Interviewer: How does a small helical binder grip a surface where greasy and charged side chains sit side by side? This site, on an ImmA/IrrE family metallo-endopeptidase from Corynebacterium, mixes tryptophan, phenylalanine and leucine with lysine, arginine and glutamate.

The target is: MLVWQAARKCATEVRENYGLSTPVDLQQLCEQLGISVWIGDLKGASGLILKEPGKDPDIYLERTDSHTRQRFTLAHELGHYFERLESSDDEYSFRDEGTFREERSNKYGLMEFYADEFAGELLMPEEEFLECYDNHGITGAASHFRVSPSAVKKRKERLEKSRIAQGEK

The starting minibinder is: MTVEEALELIREHLQDDAEDFFYLAFFILGDDEELAEVVEELMSEHARSGNDDPEEAFEDLKEAIEKALQ

A model of the two together, with the target as the first chain:
């Protein structure tokens, strides 16, 4: 199973297991998971997840980021959380700079790719997204999913890439 | 899919910049841990150098994969 397929399957299962619907209530999901979310000055990062052995995870979001950016970042950090549950790893941290061009302490790799694909499917499930995008365009989809227009555009592009990888039209 | 078929697919759908190029590479090659590490390293190098040219990203990827498979 390709990494993006695993991430999207995991997001679908999370939506089902926790009774989530669009627009996803991430605060309620974190409460159900026992995850604390904090807003602060992350000194150049958009997000951070920390997990210590035997403790619940903490997620930190950059205070100056927009609400829609914080929302996507939170979904991304939850992607790290669920990926680490699959590995049974109970100590980790991820610091997310948010762009390809920005200086990073972590390389963009399979774990970041997983987390991005998880966040996309969690917030903007493929079938619902494509229907909304086709009927209401970028602005309508942004409103419906409570994400930025930039996130809508990026989601559309990533769904196109995954179709290329599957050989679908 | 063979590595040669994967590279041809990536080339046929060349992206507008290096960031999108490496995303496509992850979509196609991401189930092979060794190749995914090659993509990761190249993406980091292109980001650090500010090199946004997708043609150079492809040539670098092809060269690195061919070297890894020798």
């Amino acid at each position: 199973m390709l990494v993006w397929q695993a991430a999207r399957k995991c997001a679908t299962e999370v939506r089902e297991n926790y009774g989530l619907s669009t627009p996803v209530d991430l605060q309620q999901l974190c409460e159900q998971l026992g995850i604390s979310v904090w807003i602060g000055d992350l000194k150049g990062a958009s997000g951070l997840i920390l997990k210590e052995p035997g403790k619940d995870p903490d997620i930190y979001l950059e205070r100056t980021d927009s609400h829609t950016r914080q929302r996507f970042t939170l979904a991304h950090e939850l992607g790290h959380y669920f990926e680490r549950l699959e590995s049974s790893d109970d100590e980790y941290s991820f610091r997310d700079e948010g762009t390809f061009r920005e200086e990073r302490s972590n390389k963009y790799g399979l774990m970041e790719f997983y987390a991005d694909e998880f966040a996309g499917e969690l917030l903007m499930p493929e079938e619902e997204f494509l229907e909304c995008y086709d009927n209401h365009g970028i602005t309508g989809a942004a409103s419906h999913f409570r994400v930025s227009p930039s996130a809508v555009k990026k989601r559309k592009e990533r769904l196109e890439k995954s179709r290329i990888a599957q050989g679908e039209k | 899919m063979t590595v040669e078929e994967a590279l041809e697919l990536i080339r046929e759908h060349l992206q507008d910049d290096a960031e999108d190029f490496f995303y496509l590479a992850f979509f196609i090659l991401g189930d092979d841990e060794e190749l995914a590490e090659v993509v990761e390293e190249l993406m980091s190098e292109h980001a650090r150098s500010g090199n946004d040219d997708p043609e150079e990203a492809f040539e670098d990827l092809k060269e690195a994969i061919e070297k890894a498979l020798q």

Designer: It lays its second helix across the site, with support from the other helices and the loops. All structures and effects here come from a prediction model, and real binding may differ. Each step mutates the parent, the best binder so far.

Interviewer: The first step is F22M with F26H, in that second helix. What do the phenylalanines touch?

Designer: F22 has no steady contact, while F26 rests on the target's Y108, G109, L110 and F113. The pair is disfavored by the calculation, and no reliable pose emerges. Histidine may be too polar for that largely hydrophobic patch, though F22M could contribute.

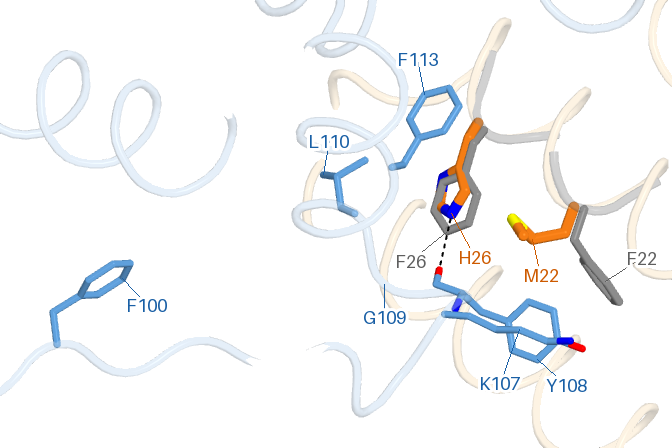
F26H and F22M near target Y108, L110 and F113, with old side chains gray, new ones orange and target residues blue. In every panel, a dashed line is a polar contact in that particular model; the text counts only contacts that most of the models share.

Interviewer: What about H13N, Q15W and D20W?

Designer: In the loop, H13 touches target I164 and Q15 hydrogen-bonds to target K161. D20, in the second helix, forms a salt bridge with that same lysine. Computed binding goes down sharply, and the model cannot place the binder with confidence. Replacing both polar partners of K161 with bulky rings is a plausible cause.

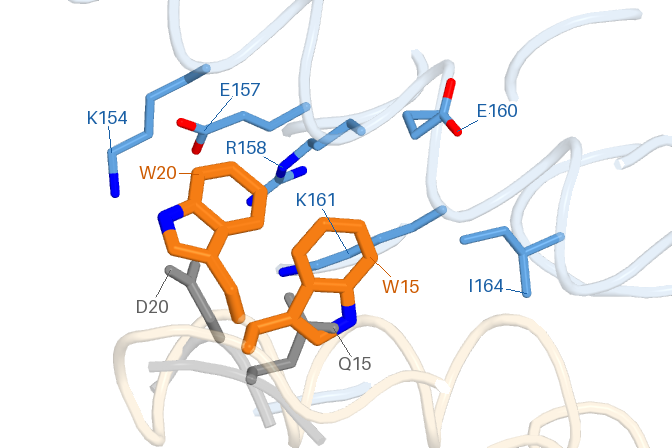
D20W and Q15W with target E157, R158, K161 and I164.

Interviewer: And L24F with S44Y?

Designer: L24 lies against the target's K161 and I164, and S44, in the third helix, grazes its K107. This pair is predicted to be helpful and becomes the parent. F24 keeps leucine's partners, while Y44 finds no steady contact. The pose shifts, bringing binder Y23 onto target F113 and E117 and easing binder D20 away from the like-charged target E157. The larger ring at 24 may cover its partners better, but neither mutation is tested alone.

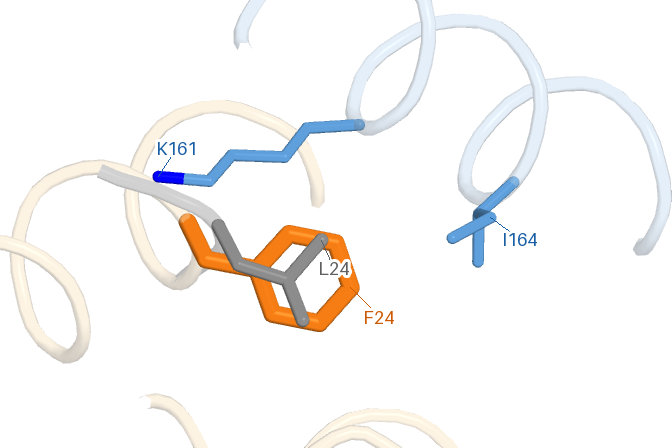
L24F beside target K161 and I164.

Interviewer: D20E adds just one methylene. What happens?

Designer: In this parent, D20 pairs with target K154. Computed binding goes up, so E20 is carried forward. The glutamate forms salt bridges with target R158 and K161 instead, and its extra reach probably suits those basic side chains.

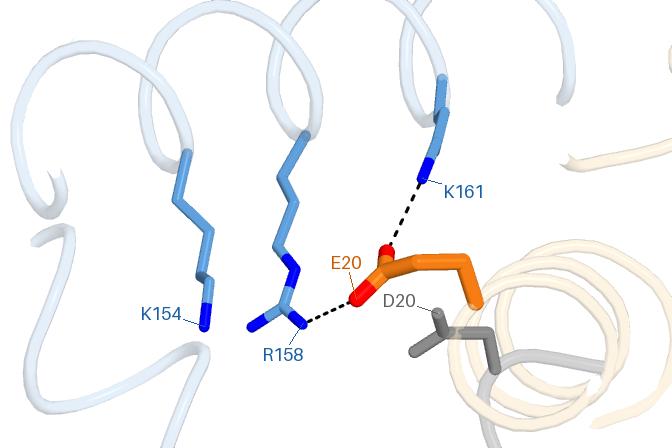
D20E among target K154, R158 and K161.

Interviewer: How do L9K, F26K and F27Y fare?

Designer: L9, in the first helix, touches target I164. F26 covers target G109, L110 and F113, and F27 sits in a pocket made by the target's W4, F113, E117, R158, K161 and S162. The set is strongly disfavored by the calculation. K9 and Y27 add hydrogen bonds, to the target backbone at I164 and A165 and to target E117 respectively, but K26 keeps only F113 and the pose moves. The new polar contacts may not repay the lost packing.

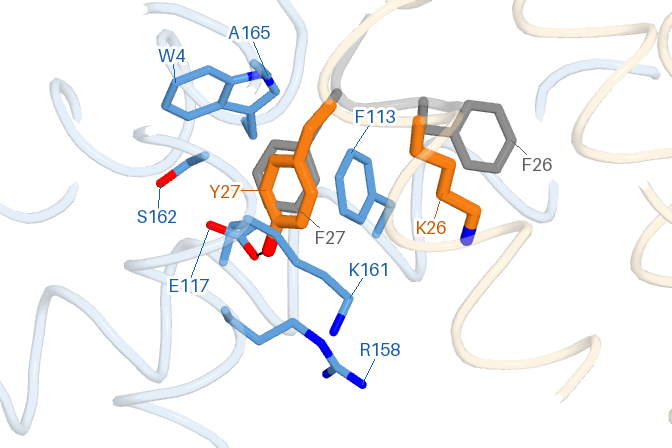
F27Y and F26K with target W4, F113, E117 and R158.

Interviewer: Take I28L with D31E.

Designer: I28 meets target A165, and D31, in the loop after the second helix, leans on target L2. Conservative as they look, the mutations are predicted to be very harmful together. Both new residues keep the same partners, so the contacts do not explain the drop.

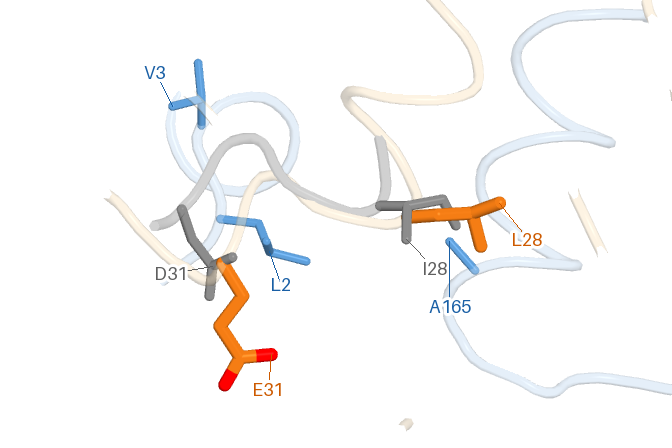
D31E and I28L near target L2, V3 and A165.

Interviewer: Suppose F27Y and D31E come with E37R.

Designer: F27 fills its pocket, D31 touches target L2, and E37, in the third helix, has no steady partner. Computed binding goes down a long way. E31 stays on L2 and R37 finds no partner either. Y27 hydrogen-bonds to target E117, while the pose shifts and binder Y23 loses target D116 and E117. Any of the three mutations could be responsible.

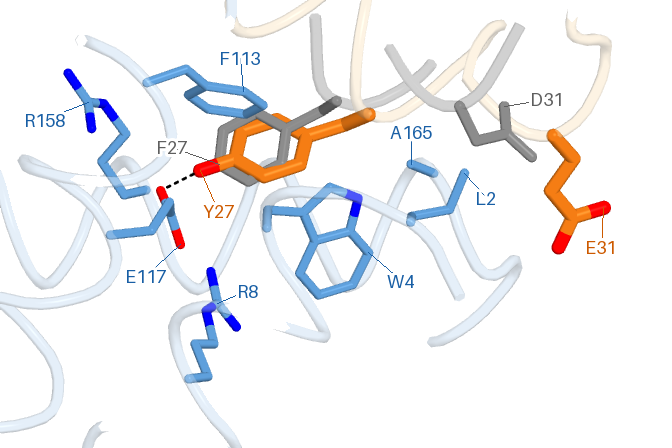
F27Y and D31E with target L2, W4, F113 and E117.

Interviewer: Then what does F27Y do alone?

Designer: It adds a hydroxyl to the ring lying among target W4, F113 and E117, and that is predicted to be very harmful. Y27 keeps the pocket contacts and bonds to E117, but binder Y23 again loses its hold on D116 and E117. The hydroxyl may crowd the pocket or be costly to strip of water. This mutation could by itself account for both earlier losses that include it.

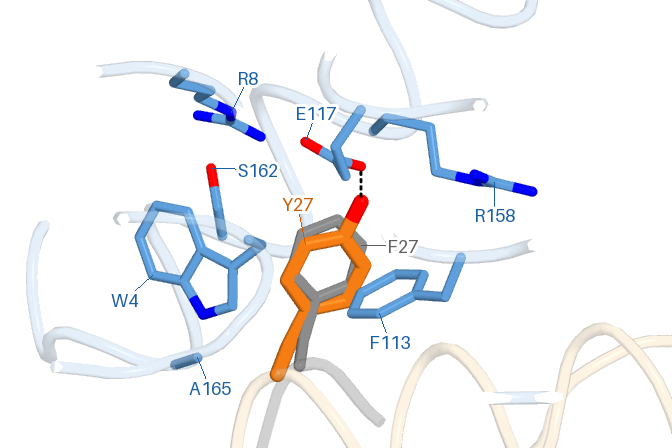
F27Y amid target W4, R8, F113, E117 and R158.

Interviewer: What of F27R with E40R?

Designer: Besides the pocket ring, this replaces a third-helix glutamate that touches target G109 and hydrogen-bonds to the backbone of target L110. The calculation heavily disfavors the pair and gives no dependable pose. Arginine at 27 would put positive charge beside target R158 and K161, a likely penalty, though E40R may also matter.

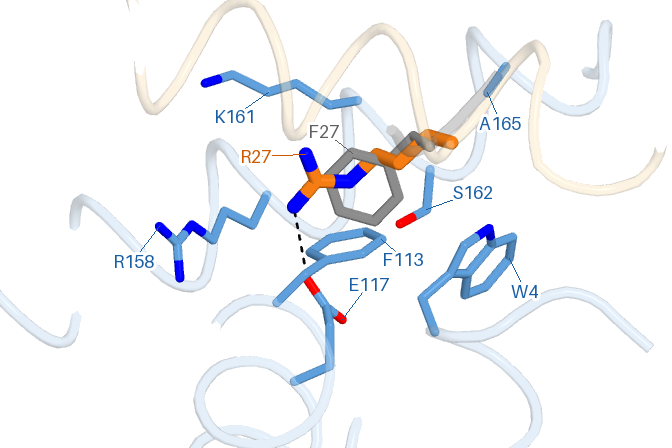
F27R with target W4, E117, R158 and K161.

Interviewer: And E37R on its own?

Designer: E37 makes no lasting contact with the target. Reversing its charge is predicted to be harmless, with no real gain, so the parent stays. R37 is equally unengaged, which probably explains the tolerance, although binder Y44 and A47 pick up target Y108.

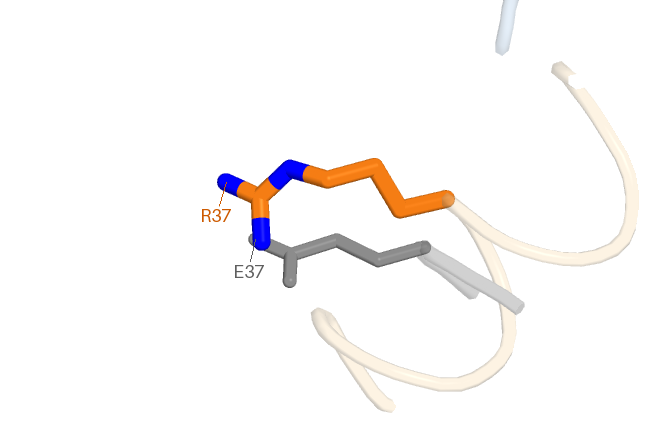
E37R, with no target residue close enough to be drawn.

Interviewer: Consider E19I, I28V and Y44L.

Designer: E19, in the second helix, has no steady partner, I28 touches target A165, and Y44 now rests on target K107. Computed binding goes down steeply. I19 and L44 both reach target Y108 and V28 keeps A165, but binder E20 loses its salt bridge to target R158, and binder Y23 its hydrogen bond to target E117. The added hydrophobic contacts may come at the expense of fit elsewhere.

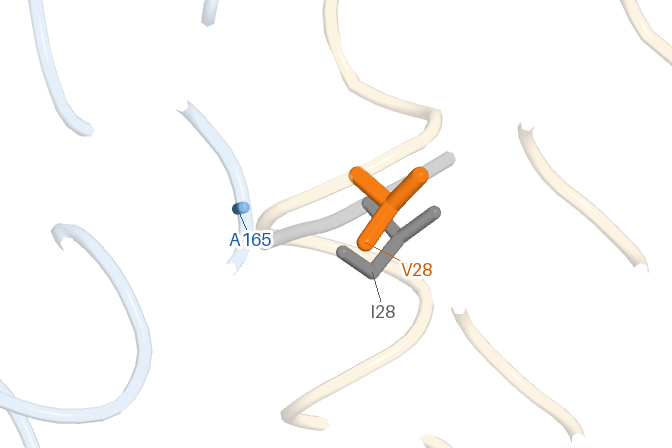
I28V beside target A165.

Interviewer: How about H13N, Y23I and E37R?

Designer: H13 touches target I164 and E37 is free. Y23 lies on the target's F113, D116, E117 and R158, hydrogen-bonding to the last two. The combination is favored by the calculation and becomes the parent. N13 keeps I164, R37 stays free, and in a shifted pose I23 nestles against target Y108, R158 and K161. Binder E20 loses R158 and comes near target E157.

Isoleucine may suit the aromatic ring and the long aliphatic stems there. Since E37R alone is neutral, Y23I or H13N probably supplies the gain. The hydrogen bonds of Y23 are evidently dispensable, so their loss may not explain the earlier drops.

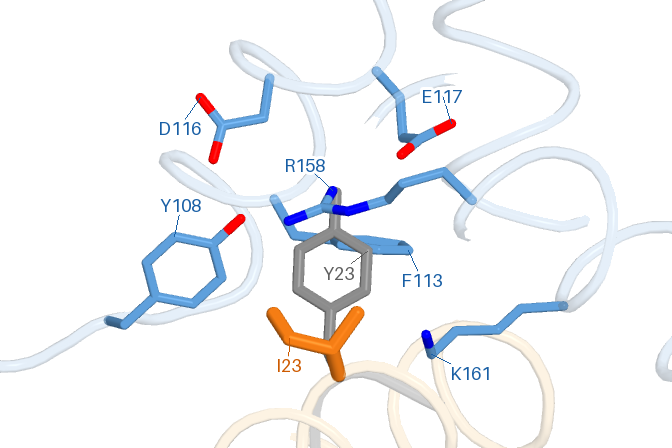
Y23I with target Y108, F113, E117, R158 and K161.

Interviewer: What does G30M do?

Designer: G30 ends the second helix and only brushes target V3 and L110. The mutation is strongly disfavored by the calculation. M30 merely skims target L2, gaining no real packing. Glycine may be needed for the turn or for a close approach, but the contacts leave that open.

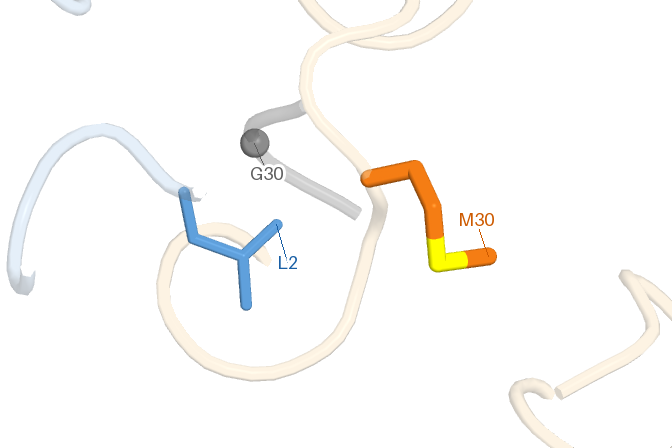
G30M near target L2, with the old binder laid onto the new pose.

Interviewer: And F27M?

Designer: F27 occupies its pocket, and its backbone hydrogen-bonds to target W4. Methionine is predicted to be harmful, though less so than tyrosine is in the earlier parent. M27 keeps the backbone bond and most of the pocket but loses target E117, while binder I23 trades target K161 for F113. A flexible chain probably fills the space less fully than a flat ring.

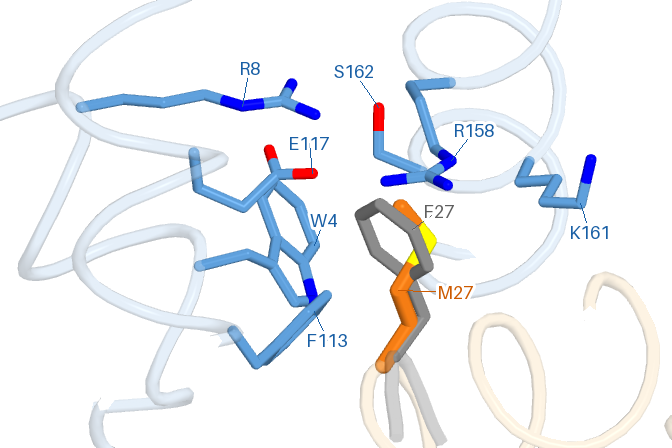
F27M among target W4, F113, E117 and R158.

Interviewer: What follows from F26I, I28L and Y44F?

Designer: F26 spans target Y108, G109, L110 and F113, I28 meets target A165, and Y44 lies on target K107. Computed binding goes down substantially. I26 retains only L110 and F113, L28 keeps A165, and F44 spreads onto Y108 and G109. The pose shifts, pulling binder L9 and N13 off target I164 and breaking a salt bridge from binder E41 to K107. Poorer coverage at 26 may matter, but I28L also appears in an earlier large loss.

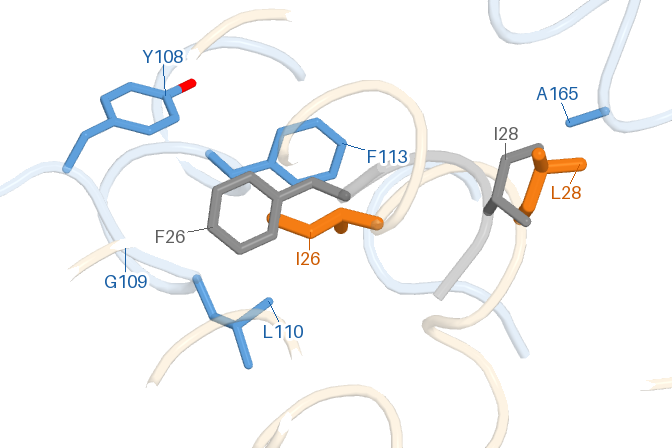
F26I and I28L with target Y108, L110, F113 and A165.

Interviewer: And F27W with E40D and E41D?

Designer: F27 is in the pocket, E40 touches target K107 and G109, and E41 pairs with K107. The set is predicted to be very harmful, leaving no trustworthy pose. Tryptophan may be too large, and the aspartates may be too short to reach their partners.

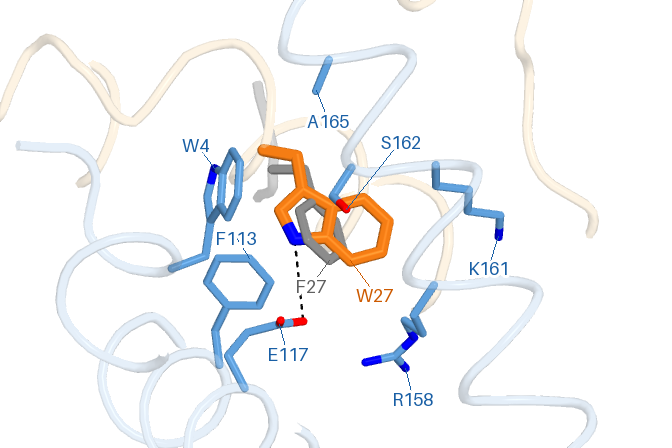
F27W with target W4, F113, E117 and R158.

Interviewer: Which design comes out best overall?

Designer: The one carrying H13N, D20E, Y23I, L24F, E37R and S44Y. The calculation favors it greatly over the start, and its predicted interface is confident.

Its sequence is: MTVEEALELIRENLQDDAEEFFIFAFFILGDDEELARVVEELMYEHARSGNDDPEEAFEDLKEAIEKALQ

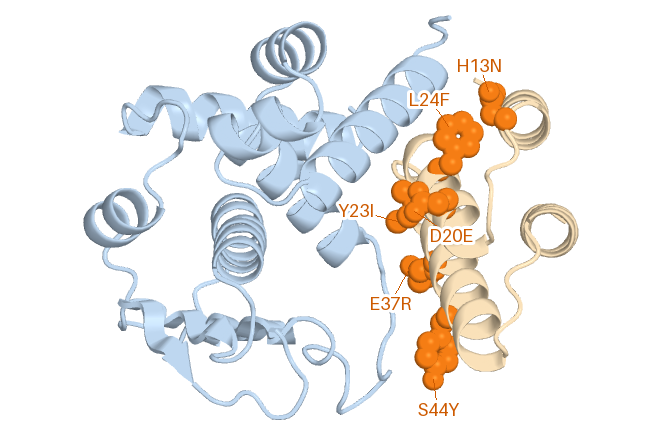
The whole final complex, with the target pale blue, the binder pale orange and side chains that differ from the start as orange spheres.

Interviewer: So what does this target want from a binder?

Designer: The predictions favor a hydrophobic face on the second helix. The clearest preference is phenylalanine at 27, among target W4, F113, E117 and R158, where tyrosine and methionine each fall short. The best design also has F26 over the target stretch from Y108 to F113, I23 against target Y108 and R158, F24 on target K161 and I164, and I28 on target A165, though the evidence for these comes from combined mutations.

Around that face, the predictions favor glutamate over aspartate at 20 to reach target K161, with binder Q15 as another polar partner and binder E40 and E41 beside target K107. Position 37 tolerates either charge. They argue against methionine in place of G30 and, less directly, against polar or smaller residues at 26, charge or extra bulk at 27, and large rings in place of the polar partners of K161.